The target is an S1 motif domain-containing protein from Actinomycetes.

Target sequence: MQQVGQIVRGRVTKLVPFGAFVRIEDRRDGFEGLVHNTELAAGQVDKPEDIVQVGDDLRVKIIDVDPKRRRITLSRKQAIAAG

Starting antibody Fv, with heavy (HC) and light (LC) chains each numbered sequentially: VH: QVQLQQPGTELVKPGASVKLSCKASGYTFTRDGMHWVKQRPGQGLEWIGHIVEVFNTINYNEKFKRMATLTVDKSSSTAYMQLSSLTSEDSAVYYCARTTGFFFMELEYWGQGTSVTVSS VL: EIQMTQTTSSLSASLGDRVTISCRASQDIENFLNWYQQKPDGTVKLLIYYASNLESGVPSRFSGSGSGTDYSLTISNLEQEDIATYFCQQSYGSTSTFGGGTKLEIK

Predicted structure:
Amino acid sequence: MQQVGQIVRGRVTKLVPFGAFVRIEDRRDGFEGLVHNTELAAGQVDKPEDIVQVGDDLRVKIIDVDPKRRRITLSRKQAIAAG
Amino acid sequence: QVQLQQPGTELVKPGASVKLSCKASGYTFTRDGMHWVKQRPGQGLEWIGHIVEVFNTINYNEKFKRMATLTVDKSSSTAYMQLSSLTSEDSAVYYCARTTGFFFMELEYWGQGTSVTVSS
Amino acid sequence: EIQMTQTTSSLSASLGDRVTISCRASQDIENFLNWYQQKPDGTVKLLIYYASNLESGVPSRFSGSGSGTDYSLTISNLEQEDIATYFCQQSYGSTSTFGGGTKLEIK
């Protein structure tokens, strides 16, 4: 069960100009996880390739779950801040 | 039910500024991105920019960056766009629109638009 | 910035027709493509998101297709209420852009 505020592990599956798509570990329900550029790291992130690459394992915080769109919004920045 | 309320018309003089409002109801205002879209009479839609207040994120189309300023007032659930140094080219309908999921760009809900007329 | 082209600016069709509206992107946008309907009174609705997903409450006679740079909106069994202007929008870039629109009229 996924909850807003939970820190989970995931793997980067795809990079797009606005962020990184992440498959959350042990999740198979077809929801897409996104880490937006502003949530990849502290400071300015111009493109996701500067911070992560496809295949990377990340710790990420669940910020939002949208069942209608089958989407999860994630933050790497907030997972790092939590330690 | 999600609703976005905009005033119907604004009449402004060339060189002046106008501050357009978009009052949101029926959802948690701070969890979504608010977008602004311009449409000149008889023409298509132009994306101006969006604001995601909870993440302090504002992105502009470069064309509008020097004249548009996006803000929100959480206490009144109202988004604002200020347009400065107006010319006749700025006469248009201006829509606010909401996306689901903070940073996504699917504009699910639209206001009715504010018709801005710039004339001497 | 990513340019979106709808080469047909105006289209006439009869009730019951099947119509297809095309949209081309200046680069691969990986299905980050949305379709909107603007009624003559100015009301705008989202029809299709991510190239082919039907938005809730939109009639099933609307469908989206395409990939890469080439995308289409299809309206089957055209009805009077479908008189509108149709816009594509790319949601792939850090900033978004719309196509120029295709105005659909009943002849």

All structures and binding outcomes here are computed predictions, not measurements.

## Variant 1

HC Phe55→Leu/Gly101→Thr with LC Asn53→Arg is expected to enhance affinity. HC Gly101 only grazes the target, whereas threonine hydrogen-bonds to target Asp66 and rests against Arg71. LC Arg53 adds a salt bridge to target Glu32, despite lying near the like-charged Arg71. HC Leu55 keeps target Ile63 but gives up Glu39. All three replacements carry forward as the new parent.

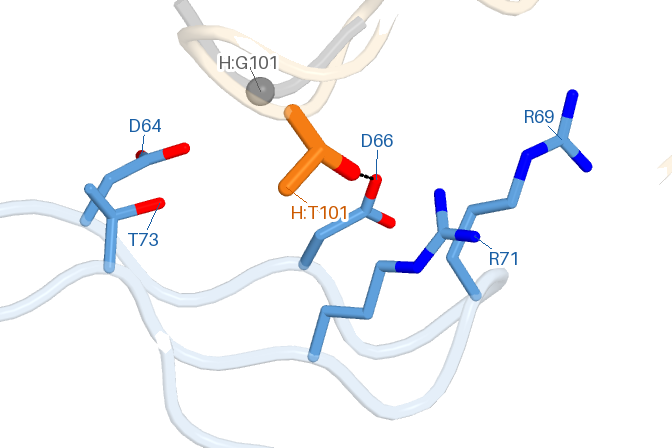
HC Gly101→Thr near target Asp66 and Arg71, with the old side chain gray, the new one orange and target residues blue. Only one of the repeated predictions is pictured each time, with dashes for its possible hydrogen bonds; some don't hold up in repeat predictions, and the text doesn't count them.

## Variant 2

HC Arg31→Leu/Glu108→Asp with LC Ser91→Asn is predicted to be harmless. HC Leu31 loses arginine's bonds to target Asp64 and the Ile63 backbone, suggesting these are dispensable. The shorter HC Asp108 still pairs with target Lys68 and Arg69, and LC position 91 only brushes target Phe18 either way. The parent stays.

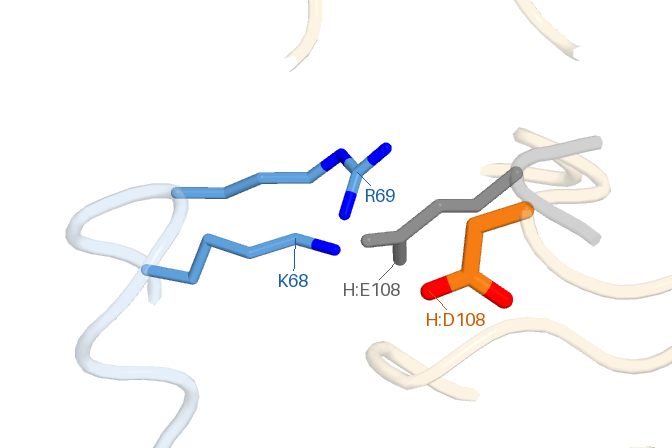
HC Glu108→Asp beside target Lys68 and Arg69.

## Variant 3

LC Glu55→Pro/Tyr92→Gly is a large predicted loss. In the parent, LC Glu55 forms salt bridges with target Lys68 and Arg69, and LC Tyr92 lies against target Val16 and Pro17. The variant removes both the charge and the ring, and cannot be placed reliably on the target.

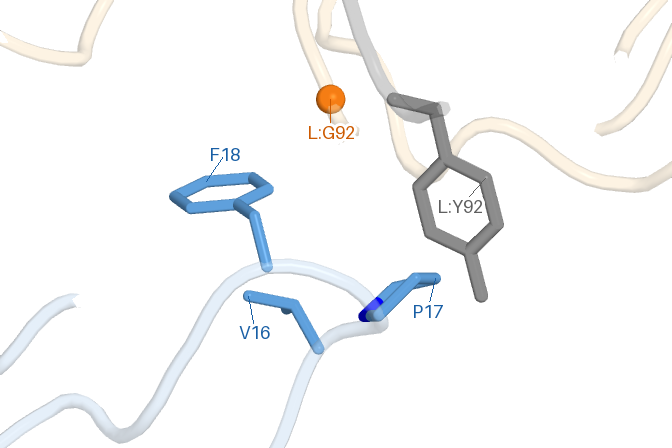
LC Tyr92→Gly with target Val16, Pro17 and Phe18.

## Variant 4

LC Tyr92→Gly alone is expected to reduce affinity sharply. Glycine only skims target Pro17 and Phe18, so the tyrosine's cover over nonpolar Val16 and Pro17 appears essential. This replacement could account for much of the previous result.

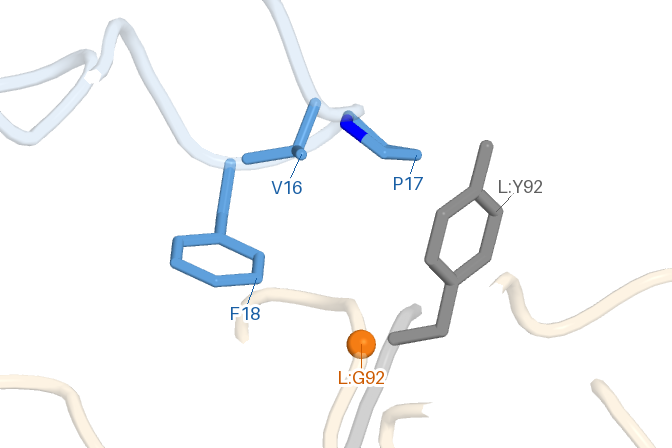
LC Tyr92→Gly on its own, near target Val16, Pro17 and Phe18.

## Variant 5

LC Arg53→Tyr is predicted to be harmful. The salt bridge to target Glu32 disappears, and tyrosine finds no lasting partner. Arginine's attraction to Glu32 apparently outweighs any repulsion from target Arg71.

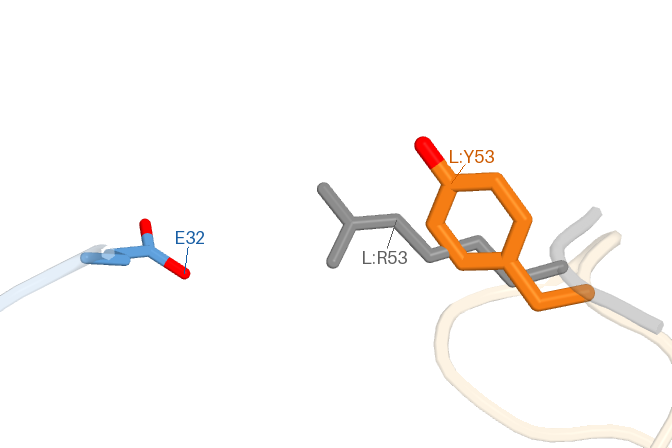
LC Arg53→Tyr near target Glu32.

## Variant 6

HC Leu55→His/Phe103→Tyr/Glu106→Trp gives a large predicted loss. HC His55 leaves target Ile63 for Thr38 and Glu39. HC Tyr103 keeps target His36 and hydrogen-bonds to Thr38, but loses Glu39 and Thr73. HC Trp106 trades a salt bridge with target Arg71 for packing on Arg69 and Arg71. The bond from HC Thr100 to target Asp66 also goes, and the blame cannot be divided among the replacements.

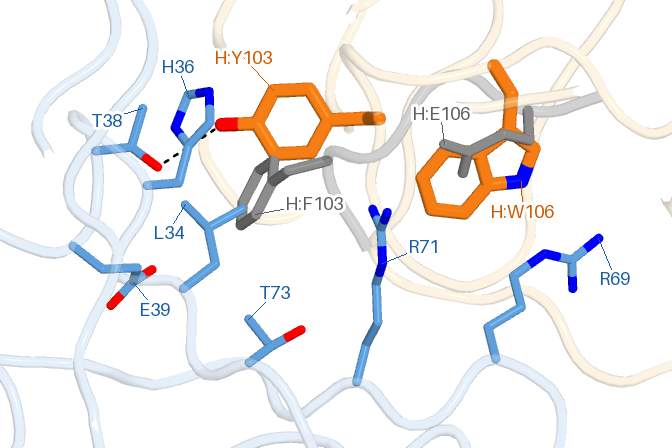
HC Phe103→Tyr/Glu106→Trp among target residues including His36, Thr38, Arg69 and Arg71.

## Variant 7

HC Tyr109→Thr with LC Tyr49→His is expected to reduce affinity. HC position 109 loses a glancing contact with target Lys68. In the framework, LC His49 hydrogen-bonds to target Arg69 where tyrosine packed against it, and a broad ring may suit that arginine better. HC Glu108 also loses its salt bridge to target Lys68.

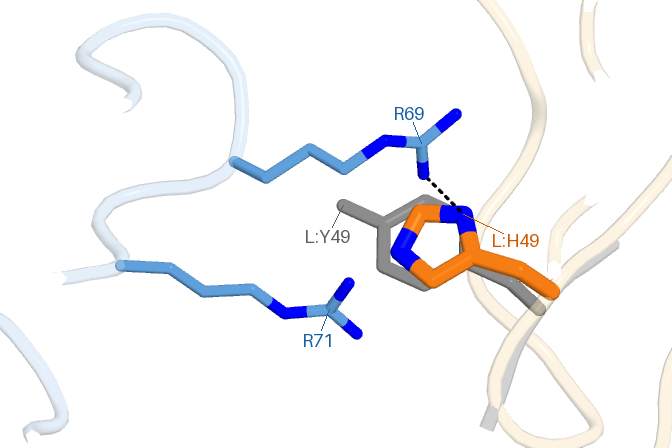
LC Tyr49→His beside target Arg69 and Arg71.

## Variant 8

HC Val54→Phe is predicted to be helpful and becomes the parent. Neither side chain in this CDR-H2 position touches the target consistently, so direct contacts do not explain the result. HC Thr101 gains a backbone hydrogen bond to target Asp66, which may reflect an indirect shift in the loops.

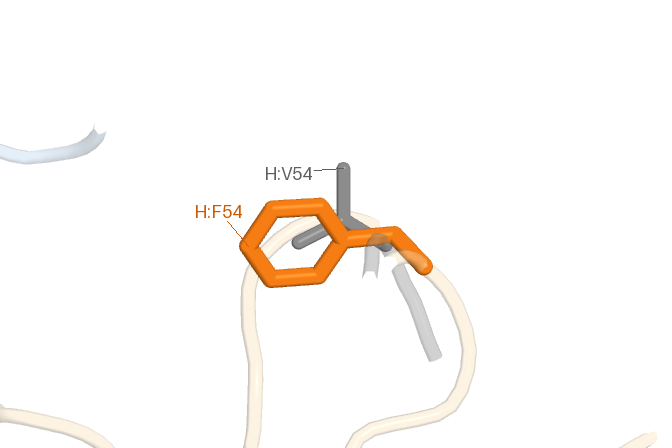
HC Val54→Phe, with no target residue close enough to draw.

## Variant 9

HC Arg31→Lys leaves predicted affinity about level, and the parent stays. Lysine keeps the hydrogen bond to the target Ile63 backbone, though HC Thr57 slips off target Thr38 and HC Phe103 off target Glu39. Together with the earlier leucine, this suggests a permissive position.

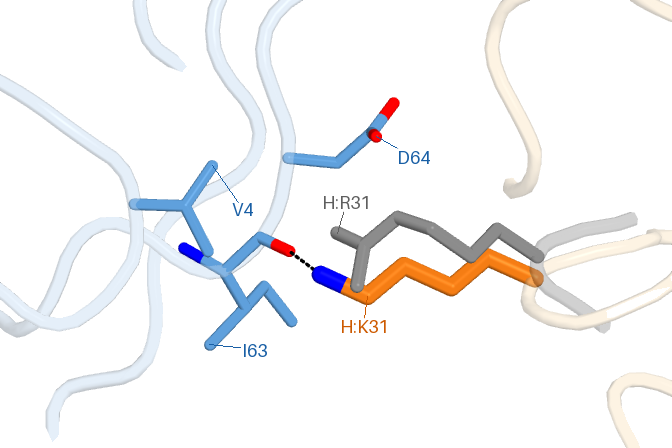
HC Arg31→Lys near target Ile63 and Asp64.

## Variant 10

HC Leu55→Val/Phe102→Trp with LC Phe32→Lys is predicted to be very harmful. No dependable bound arrangement emerges. In the parent, HC Leu55 and Phe102 share target Ile63, with Phe102 also reaching Asp64 and Thr73, while LC Phe32 sits on target Val16, Phe18 and Phe21. A charge on that hydrophobic patch is a plausible cause, though the HC size changes may contribute.

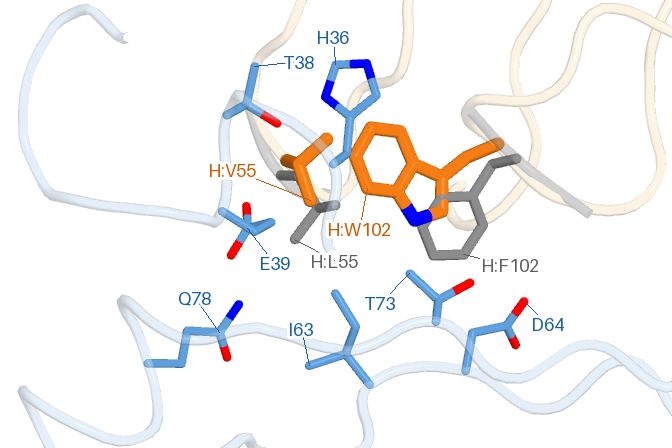
HC Leu55→Val/Phe102→Trp among target residues including Ile63, Asp64 and Thr73.

## Variant 11

HC Leu55→Tyr/Thr100→Asn/Phe103→Asn is a predicted loss. HC Tyr55 keeps target Ile63 and adds Glu39, but HC Asn100 misses threonine's hydrogen bond to target Asp66. HC Asn103 makes only faint contacts where phenylalanine lay against target His36, Glu39 and Thr73. A looser CDR-H3 fit may be responsible.

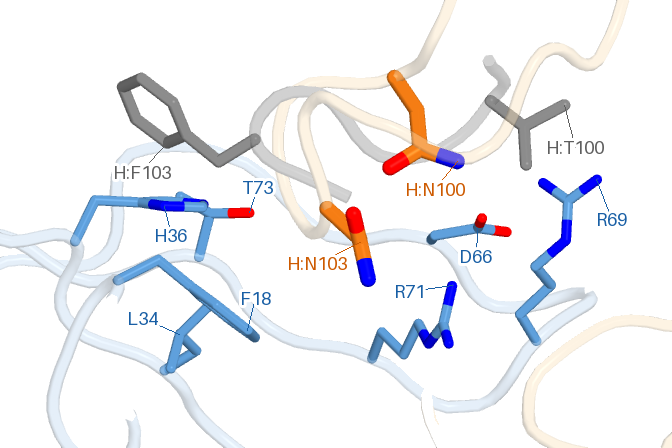
HC Thr100→Asn/Phe103→Asn near target His36, Asp66 and Thr73.

## Variant 12

Restoring the starting residue with HC Thr101→Gly is expected to reduce affinity. The hydrogen bonds to target Asp66 and the packing on Arg71 vanish, while HC Phe102 and Phe104 lose target Ile63 and Phe21, respectively. Threonine probably both anchors CDR-H3 and steadies its neighbors.

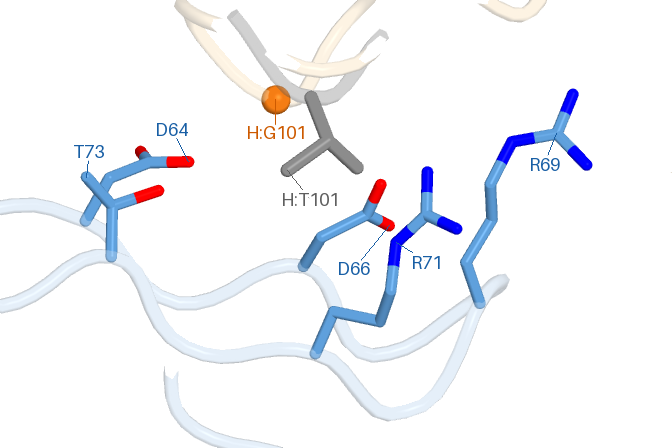
HC Thr101→Gly near target Asp66 and Arg71.

## Variant 13

HC Thr57→Ala/Thr101→Ser/Phe103→Pro is predicted to be harmless, and the parent stays. HC Ala57 loosens from target Thr38, HC Ser101 keeps a hydrogen bond to target Asp66, and HC Pro103 contacts target Phe18 instead of His36, Glu39 and Thr73. HC Leu55 shifts from target Ile63 to His36 and Thr38, perhaps compensating. A ring as large as phenylalanine's is evidently optional at HC 103 in this setting.

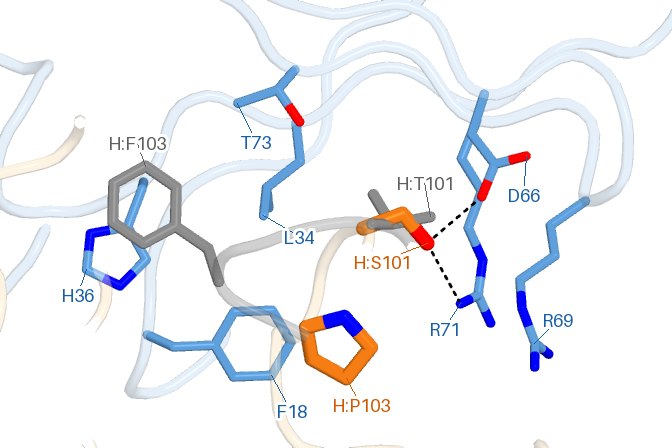
HC Thr101→Ser/Phe103→Pro near target Phe18, His36 and Asp66.

## Variant 14

With HC Thr100→Ser, predicted affinity is essentially unchanged and the parent stays. Serine makes the same hydrogen bond to target Asp66, so threonine's methyl group seems to add little.

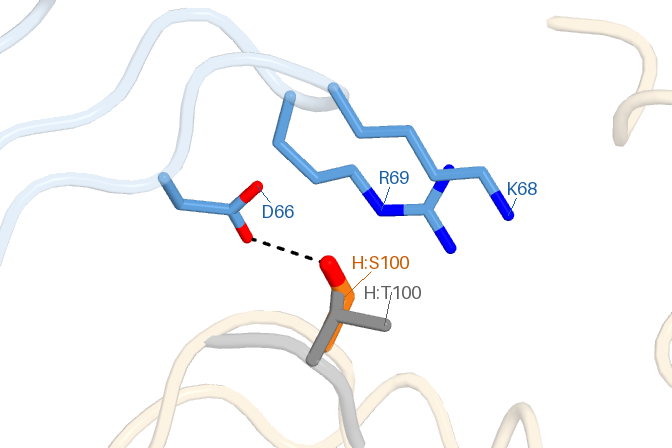
HC Thr100→Ser beside target Asp66, Lys68 and Arg69.

## Variant 15

HC Asn59→Asp/Phe103→Trp is predicted to be harmful. HC position 59 loses a slight contact with target His36. HC Trp103 spreads onto target Phe18, Leu34 and Arg71 and hydrogen-bonds to Thr73. However, HC Thr101 loses its packing and backbone bond with target Asp66, and HC Leu55 leaves target Ile63. The larger ring may displace its neighbors, though the new charge could also matter.

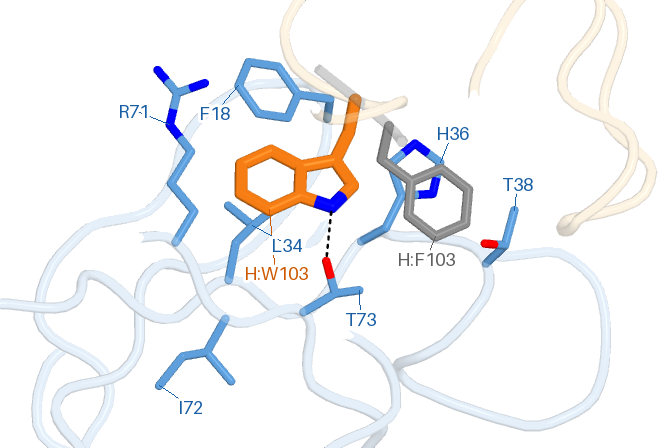
HC Phe103→Trp among target residues including Phe18, Leu34, His36 and Thr73.

## Variant 16

HC Thr57→Tyr with LC Ser94→Thr is a predicted gain. HC Tyr57 keeps target Thr38 and extends onto His36, while LC Thr94 reaches target Phe18, which serine did not engage. The added coverage apparently outweighs some lost CDR-H3 packing, although neither replacement is tested alone. Both enter the parent.

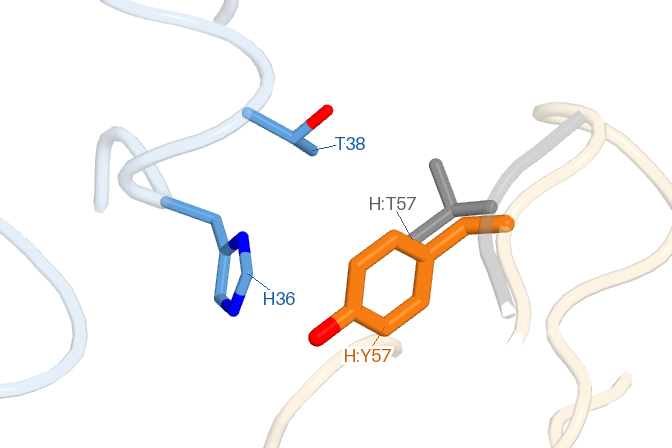
HC Thr57→Tyr beside target His36 and Thr38.

## Variant 17

LC Phe32→Asp is expected to reduce affinity greatly. The ring that covers target Val16, Phe18 and Phe21 gives way to a small carboxylate, and no credible binding pose is found. As with lysine earlier, this hydrophobic patch seems to be a poor place for a charge.

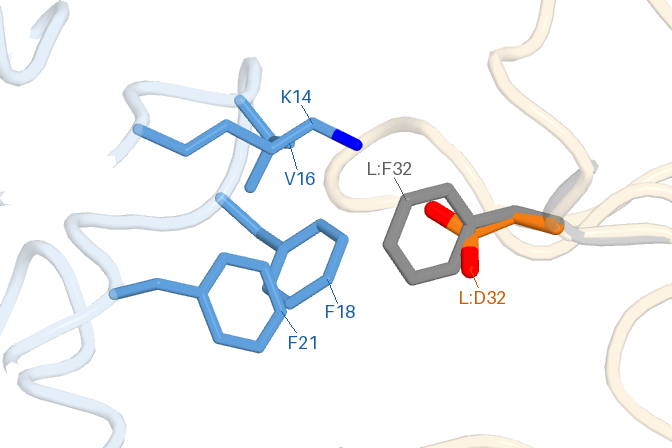
LC Phe32→Asp laid onto the parent's pose, near target Val16, Phe18 and Phe21.

## The final design

Variant 16 is the best overall, with a confidently modelled interface and a large predicted gain over the start. It carries HC Val54→Phe/Phe55→Leu/Thr57→Tyr/Gly101→Thr and LC Asn53→Arg/Ser94→Thr.

Final sequence: VH: QVQLQQPGTELVKPGASVKLSCKASGYTFTRDGMHWVKQRPGQGLEWIGHIVEFLNYINYNEKFKRMATLTVDKSSSTAYMQLSSLTSEDSAVYYCARTTTFFFMELEYWGQGTSVTVSS VL: EIQMTQTTSSLSASLGDRVTISCRASQDIENFLNWYQQKPDGTVKLLIYYASRLESGVPSRFSGSGSGTDYSLTISNLEQEDIATYFCQQSYGTTSTFGGGTKLEIK

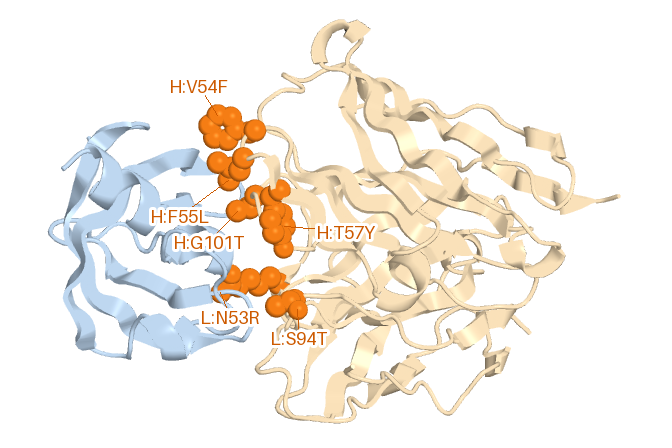
The final complex, with the target pale blue, the binder pale orange and side chains that differ from the start as orange spheres.

## What the predictions favor

The clearest preference is for aromatic cover over target Val16, Pro17, Phe18 and Phe21, supplied by LC Phe32 and Tyr92. Avoid charging the former or stripping away the latter's side chain.

At target Asp66, the predictions favor small hydroxyl side chains at HC 100 and 101, with threonine preferred to glycine at 101. Target Glu32 favors a positive partner, LC Arg53. The basic target residues Lys68, Arg69 and Arg71 are met by HC Glu106, HC Glu108, LC Glu55 and the ring of LC Tyr49. Aspartate is tolerated at HC 108, while variants removing one of the others fare worse, though always alongside further replacements.

HC Phe102, Phe103 and Phe104 provide central packing, and HC Tyr57 extends it over target His36 and Thr38. Phenylalanine is favored over valine at HC 54 despite making no steady contact, and HC 31 is permissive. Added bulk in CDR-H3 calls for caution: every variant with tryptophan there is a predicted loss, even when the new ring touches more of the target.